# A minibinder against an SCP2 domain protein from Caenorhabditis bovis

A phenylalanine projects from a helix of our target, an SCP2 domain-containing protein from Caenorhabditis bovis, with hydrophobic neighbours around it and an arginine on the loop just beyond. Nothing here has been measured: every structure and every effect on binding is a prediction.

Target sequence: MPSKELSSNFIFGVMRSEIEEGKNEALEKIKGVIEIRITVEGIEKLVFTFDLRSRPGIAKREKLEPKPDAMMTIEDENFVKICSGDLDPVQAFIMRKFVARGDFLLMQNIVAIIGQALRNERRRRREKAAQNPVPEITAHQRAQSVEQH

Starting binder: DSELVKLFKKSLKAFKKNKNLSPEAKKQMILFLALIISEQTNEGEDPKIIDEFFEQAEEFVKELQ

Folding the sequences together gives this model.
Amino acid sequence: MPSKELSSNFIFGVMRSEIEEGKNEALEKIKGVIEIRITVEGIEKLVFTFDLRSRPGIAKREKLEPKPDAMMTIEDENFVKICSGDLDPVQAFIMRKFVARGDFLLMQNIVAIIGQALRNERRRRREKAAQNPVPEITAHQRAQSVEQH
Amino acid sequence: DSELVKLFKKSLKAFKKNKNLSPEAKKQMILFLALIISEQTNEGEDPKIIDEFFEQAEEFVKELQ
């Protein structure tokens, strides 16, 4: 059986870096505790929490006490689509593609910030790849020890 | 048959007729009603009645897109 690596694990990592860096201006306007429960075929596989009551915020892979200000339970595939912009979160909720409790506006704001962080991360990776061409394309440069930084 | 769900279905029709509300404002009002109805599912309301509300709400949101 192939090992499943959930796309939402990557999303959490990107967002944790944004929170820990403390330079995202959109996060400065957000206060509260947000809990996201990721399911696969209805079974909870991941939980992550963003505690943004203080700066810098805290991102953890556990449910925090007390109860979060906003909570979402969502399938991995649908969470990825919402964060990537392929699925509108309001429409997804009305279609009952996820369960939400608490401050829905806070949840909408967090999902929007996650989406932007993902787009920025993909841009950074494309720019890095363009600066370091595939070695097979630059085999003769490699022979000159170009791999030195 | 929930009196609240009947009220909310009437509210959806009123929002549709209101030419002074922007599509975004209508979408947010539909979302608000859907959030309230979602809590009613947790209180043991008839699932068929809840489904009918969400089907109408989904059609409205698609029309606003």

That phenylalanine is Phe93. The binder has 65 residues, so any higher number belongs to the target. Binder helix 2 lies across Val90, Phe93, Ile94 and Phe104, while helix 3 runs along Gln91, Ile94, Met95 and Arg96. Each variant is built on the best design so far, which I call the reference.

## Helix 3 and its neighbours

Phe54Leu shrinks a helix 3 residue that rests against the target's Ile94 and Arg96. This variant is predicted to bind far less avidly than the reference, and it cannot be placed reliably on the target. In this background, leucine probably leaves too much of the ring's space empty.

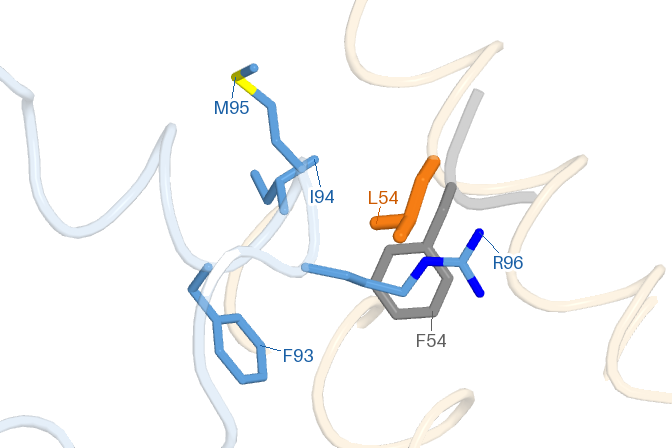
Phe54Leu laid onto the earlier pose near Phe93, Ile94, Met95 and Arg96, with the old side chain gray, the new one orange and target residues blue. Throughout, dashed lines are the polar contacts of just the one model drawn; only those that persist from model to model count as bonds in the text.

Lys62Tyr replaces a helix 3 lysine that only grazes Gln91. The modelled grip neither tightens nor loosens appreciably, so the reference stays. The tyrosine finds no lasting partner, which suggests a peripheral position.

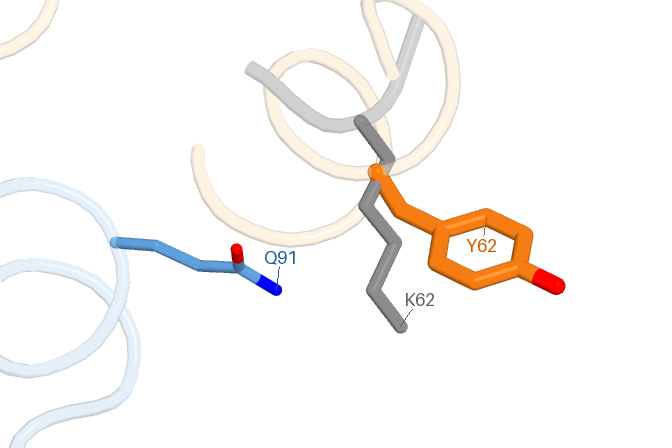
Lys62Tyr beside the target's Gln91.

The next variant combines Lys27Phe, Ile50Lys and Ala57Gly. Lys27, on helix 2, forms a salt bridge with Asp88 and touches Val90; on helix 3, Ile50 skims Arg96 and Ala57 skims Ile94. I read the prediction as a large loss for binding. No convincing complex emerges. The missing salt bridge, a positive charge near Arg96 and a helix-weakening glycine could each contribute.

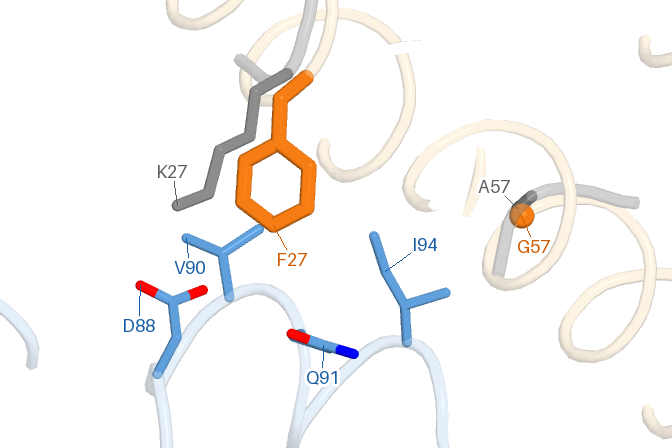
Lys27Phe and Ala57Gly laid onto the earlier pose, with Asp88, Val90, Gln91 and Ile94.

Leu7Ser alters helix 1, at a residue with no stable contact with the target. The binder is expected to bind less avidly than the reference, and its placement becomes uncertain. Contacts don't explain this; I suspect the leucine supports the binder's own core.

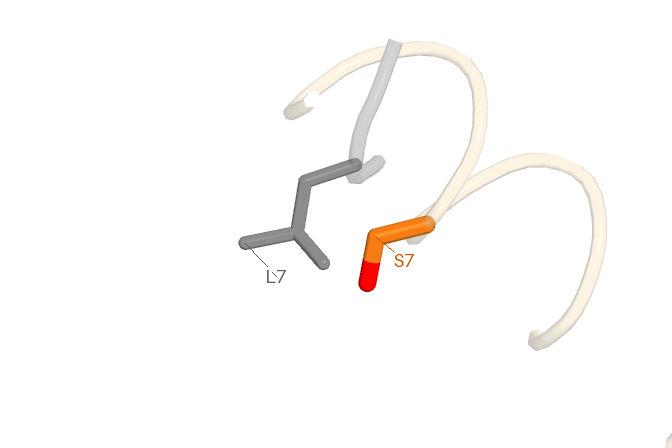
Leu7Ser, with no target residue near enough to draw.

Asp51Gln, Phe54Lys and Glu58Ala come together on helix 3. Asp51 pairs with Arg96, Phe54 covers Ile94 and Arg96, and Glu58 leans on Met95. The predicted grip loosens sharply, leaving no dependable pose. Removing two acids and adding a lysine plausibly suits the arginine poorly, though I can't apportion the blame.

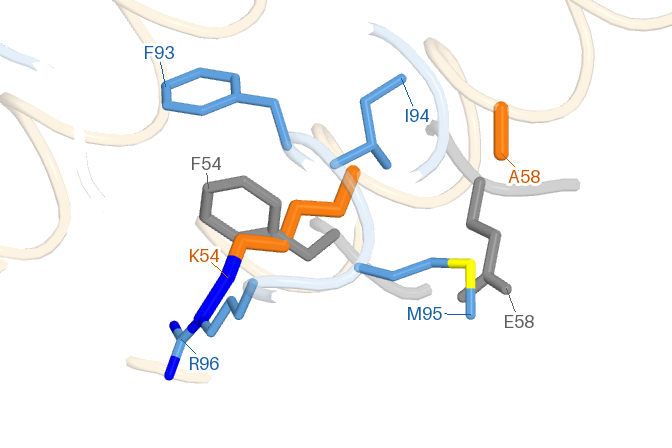
Phe54Lys and Glu58Ala with the target's Phe93, Ile94, Met95 and Arg96.

## The end of helix 2, near Arg101

Thr41Ile changes a helix 2 residue that has no regular partner on the target. The way I see it, this is a large predicted gain for binding, and the variant becomes the reference. Ile41 lies against Arg101 and the pose shifts: Leu31 trades Phe93 for Leu105, Ala34 reaches Ile94 and Phe104, and Lys27 leaves Asp88 and Val90. An arginine's long stem offers nonpolar surface, and isoleucine presumably uses this region better than threonine can.

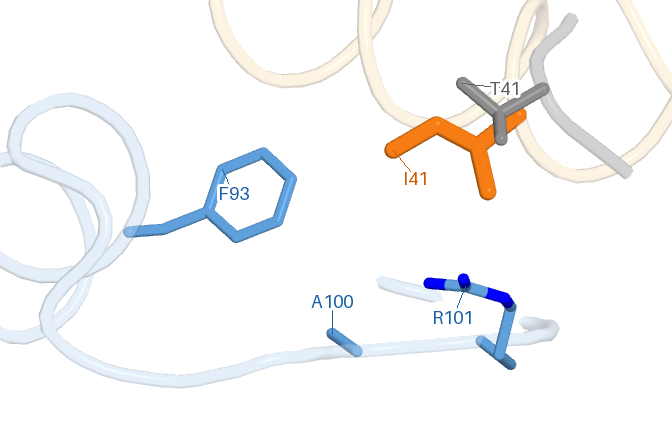
Thr41Ile near Phe93, Ala100 and Arg101, with the old binder laid onto the new pose.

## The two contact helices

Glu58Asp shortens a helix 3 residue that now touches Ile94 and Met95 and forms a salt bridge with Arg96. This binder should, by prediction, bind far less avidly than the reference, and it has no trustworthy pose. The charge is unchanged, so I infer that reach matters, or that aspartate suits the helix less well.

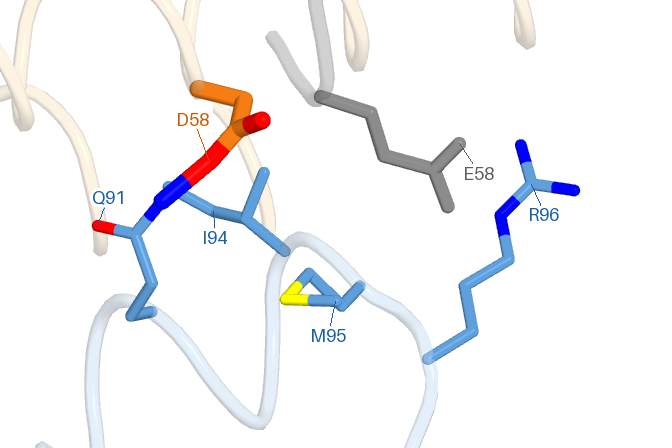
Glu58Asp with the target's Gln91, Ile94, Met95 and Arg96.

Phe32Glu puts a charge on helix 2, where the phenylalanine makes no consistent target contact. The computed grip loosens greatly. Glu32 finds no partner either, but the pose slips back toward the starting one: Lys27 regains Asp88 and Val90, Leu31 returns from Leu105 to Phe93, and Ala34 loses Ile94 and Phe104. Perhaps the ring braces helix 2 within the binder.

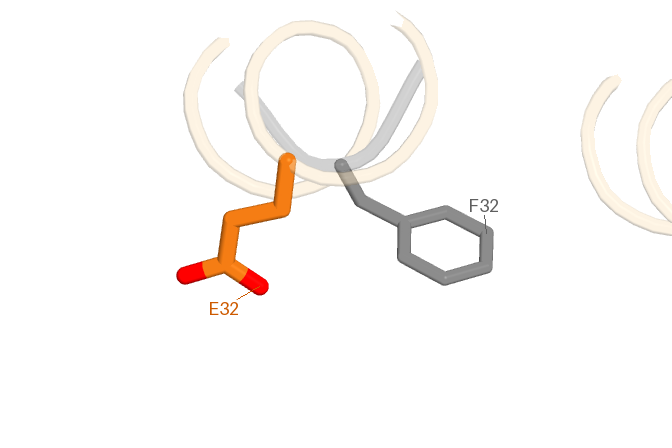
Phe32Glu with the old binder laid onto the new pose and no target residue close enough to draw.

Leu35Tyr, Ile41Leu and Asp51Thr alter both helices. Leu35 sits against Phe104 and Leu105, Ile41 meets Arg101, and Asp51 holds Arg96 through a salt bridge and a backbone hydrogen bond. To my eye the prediction is a heavy loss for binding. With no credible complex to inspect, crowding by the tyrosine, altered branching at position 41 and the missing acid all remain suspects.

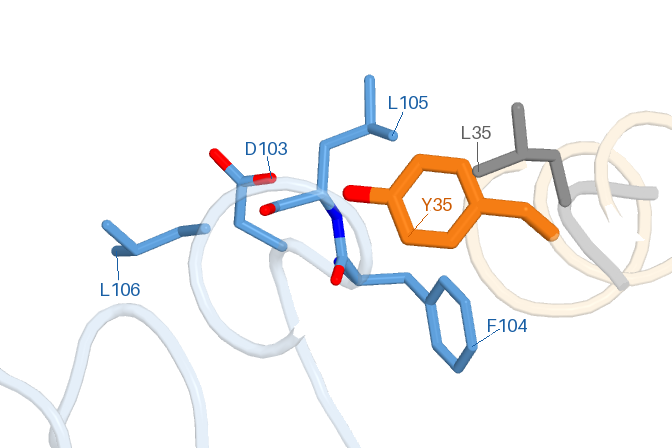
Leu35Tyr laid onto the earlier pose, near Asp103, Phe104, Leu105 and Leu106.

Phe54Leu is now tried on the Ile41 reference, where the ring touches Phe93 as well as Ile94 and Arg96. The variant is expected to bind far less avidly, and its position on the target is unresolved. Apparently Ile41 alone cannot make up for the smaller side chain.

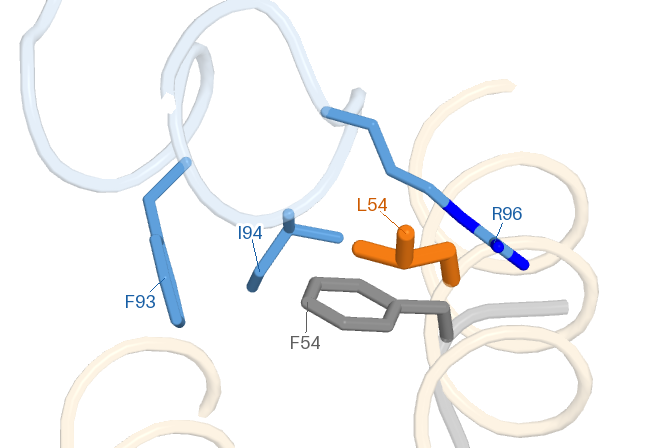
Phe54Leu laid onto the earlier pose, with Phe93, Ile94 and Arg96.

Ile37Gln replaces a helix 2 residue that nestles against Phe93. The modelled grip loosens drastically, and no clear docking arrangement survives. A polar amide is probably a poor substitute for branched hydrocarbon against that ring.

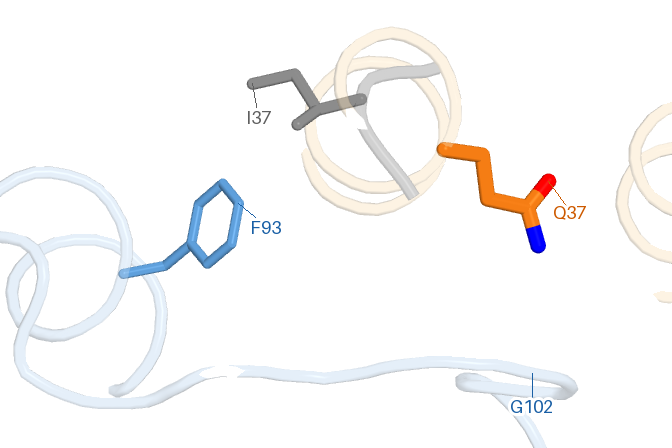
Ile37Gln beside the target's Phe93 and Gly102.

Glu55Lys reverses a charge on helix 3 that just brushes Arg96. As I see it, this is a predicted non-event for binding, and it is not kept. The lysine brushes Arg96 just as lightly, so both side chains probably point mostly into solvent.

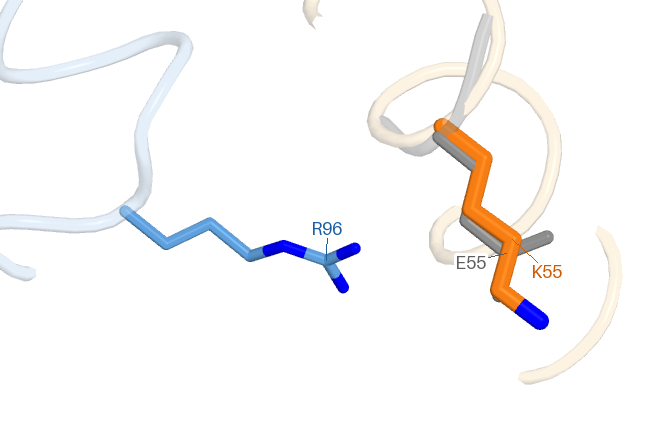
Glu55Lys beside the target's Arg96.

Ile37Gln next appears with Ile41Tyr and Gln65Thr. Ile37 contacts Phe93, Ile41 contacts Arg101, and the terminal Gln65 hydrogen-bonds to Gln91. This binder is predicted to bind far less avidly than the reference, with no well-defined pose. Since Ile37Gln does comparable damage alone, we learn little about the other two.

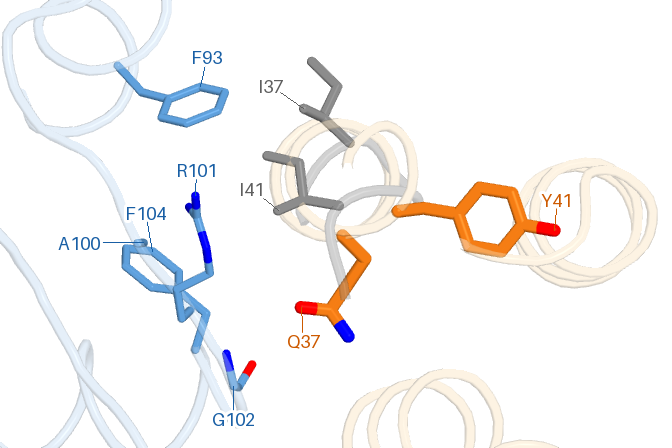
Ile37Gln and Ile41Tyr with Phe93, Ala100, Arg101, Gly102 and Phe104.

## The scaffold and the Ile94 patch

Another variant joins Ala14Phe, Lys48Glu and Phe54Leu. Ala14 on helix 1 and Lys48 on helix 3 make no sustained target contact, while Phe54 touches Phe93, Ile94 and Arg96. The predicted grip tightens, and all three mutations pass into the new reference.

Leu54 keeps Ile94 and Arg96 but gives up Phe93, which Ser38 and Ile41 now contact. Leu31 loses Phe104, and Val61 loses Met95. Phe14 and Glu48 remain clear of the target, yet Phe54Leu alone was strongly disfavoured, so one or both evidently change its setting. Phe14 might restore bulk inside the binder, or Glu48 might improve the charge balance; these variants don't separate the two.

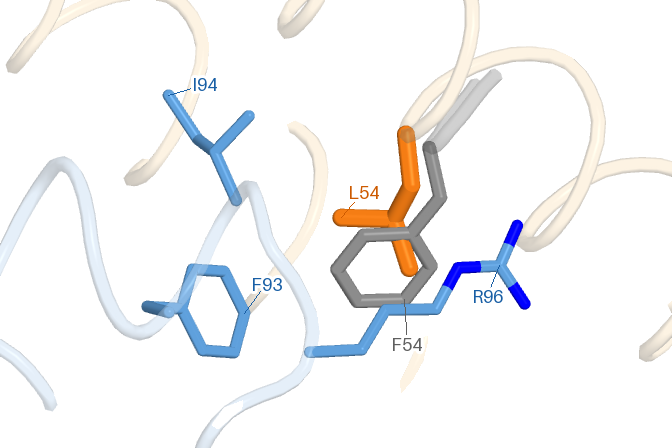
Phe54Leu with the target's Phe93, Ile94 and Arg96.

Leu7Ser, Gln28Asn and Glu59Asp alter one residue in each helix, none in regular contact with the target. I take the prediction as a major loss for binding. The replacements make no stable contacts either, so the interface offers no explanation. A weakened fold would fit the earlier Leu7Ser result, and asparagine and aspartate are also poorer helix formers.

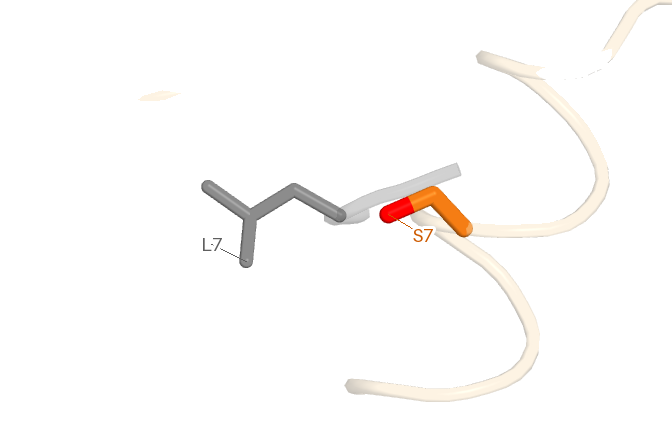
Leu7Ser with the old binder laid onto the new pose and no target residue within drawing range.

Asp1Met changes the binder's first residue, which has no settled contact with the target. The computed result is a binder far less avid than the reference. Met1 gains no partner, and Ser38 loses Phe93. The contacts don't account for so large an effect from this position.

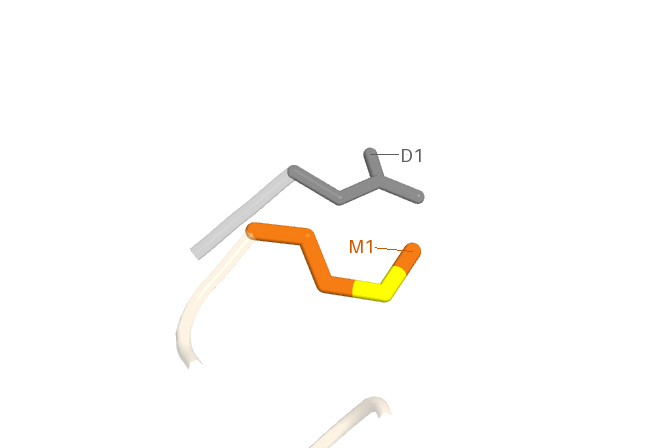
Asp1Met with the old binder laid onto the new pose and no target residue near enough to show.

Ala34Val, Asp51Phe and Glu58Lys span both contact helices. Ala34 fits against Phe93 and Ile94, Asp51 makes its salt bridge and backbone hydrogen bond with Arg96, and Glu58 rests on Met95. The predicted grip loosens severely, and the complex can no longer be modelled with assurance. Valine may crowd a tight spot, while the other two mutations remove negative charge near Arg96; none is tested alone.

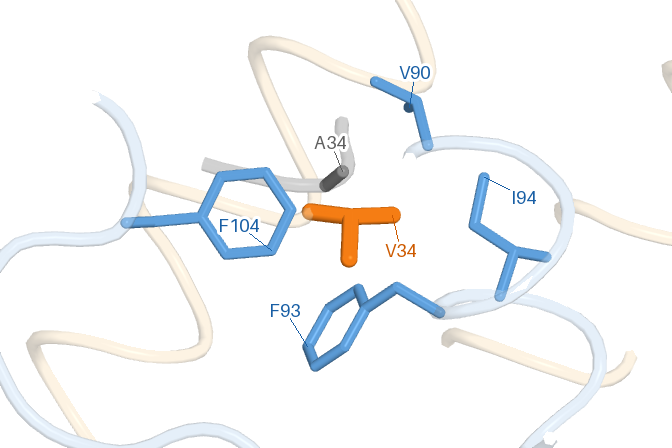
Ala34Val laid onto the earlier pose, with Val90, Phe93, Ile94 and Phe104.

## What the site around Phe93 wants

The best design carries Ala14Phe, Thr41Ile, Lys48Glu and Phe54Leu. It is predicted to bind far better than the starting binder, with a well-defined interface.

Final binder: DSELVKLFKKSLKFFKKNKNLSPEAKKQMILFLALIISEQINEGEDPEIIDEFLEQAEEFVKELQ

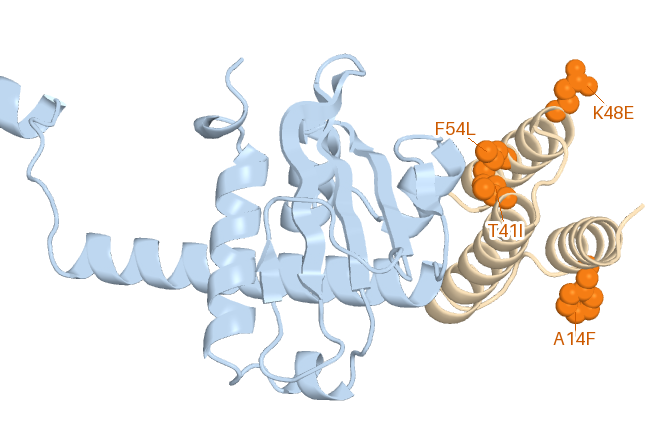
The final complex, with the target pale blue, the binder pale orange and side chains that differ from the start as orange spheres.

The predictions favour a mostly nonpolar helix 2 face, with Ala34, Ile37, Ser38 and Ile41 gathered around the target's Phe93. Isoleucine at binder positions 37 and 41 has the clearest support from single mutations. Leu31 and Leu35 cover Leu105, Leu35 and Ser38 meet Phe104, and Asn42 hydrogen-bonds to the backbone of Gly102.

On helix 3, the models favour a hydrophobic residue at position 54 against Ile94 and Arg96, with leucine succeeding only in the company of Phe14 and Glu48. They prefer glutamate to aspartate at 58, beside Met95. Asp51 pairs with Arg96 and looks worth keeping, though it was only ever changed alongside other residues. Ala57 against Ile94 and Val61 against Gln91 complete this face, while positions 55 and 62 tolerate the substitutions tried.

The predictions argue against a polar replacement for Ile37, a shorter acid at 58, and assuming that residues away from the target are free to change: Leu7Ser, Phe32Glu and Asp1Met each weaken modelled binding without touching it.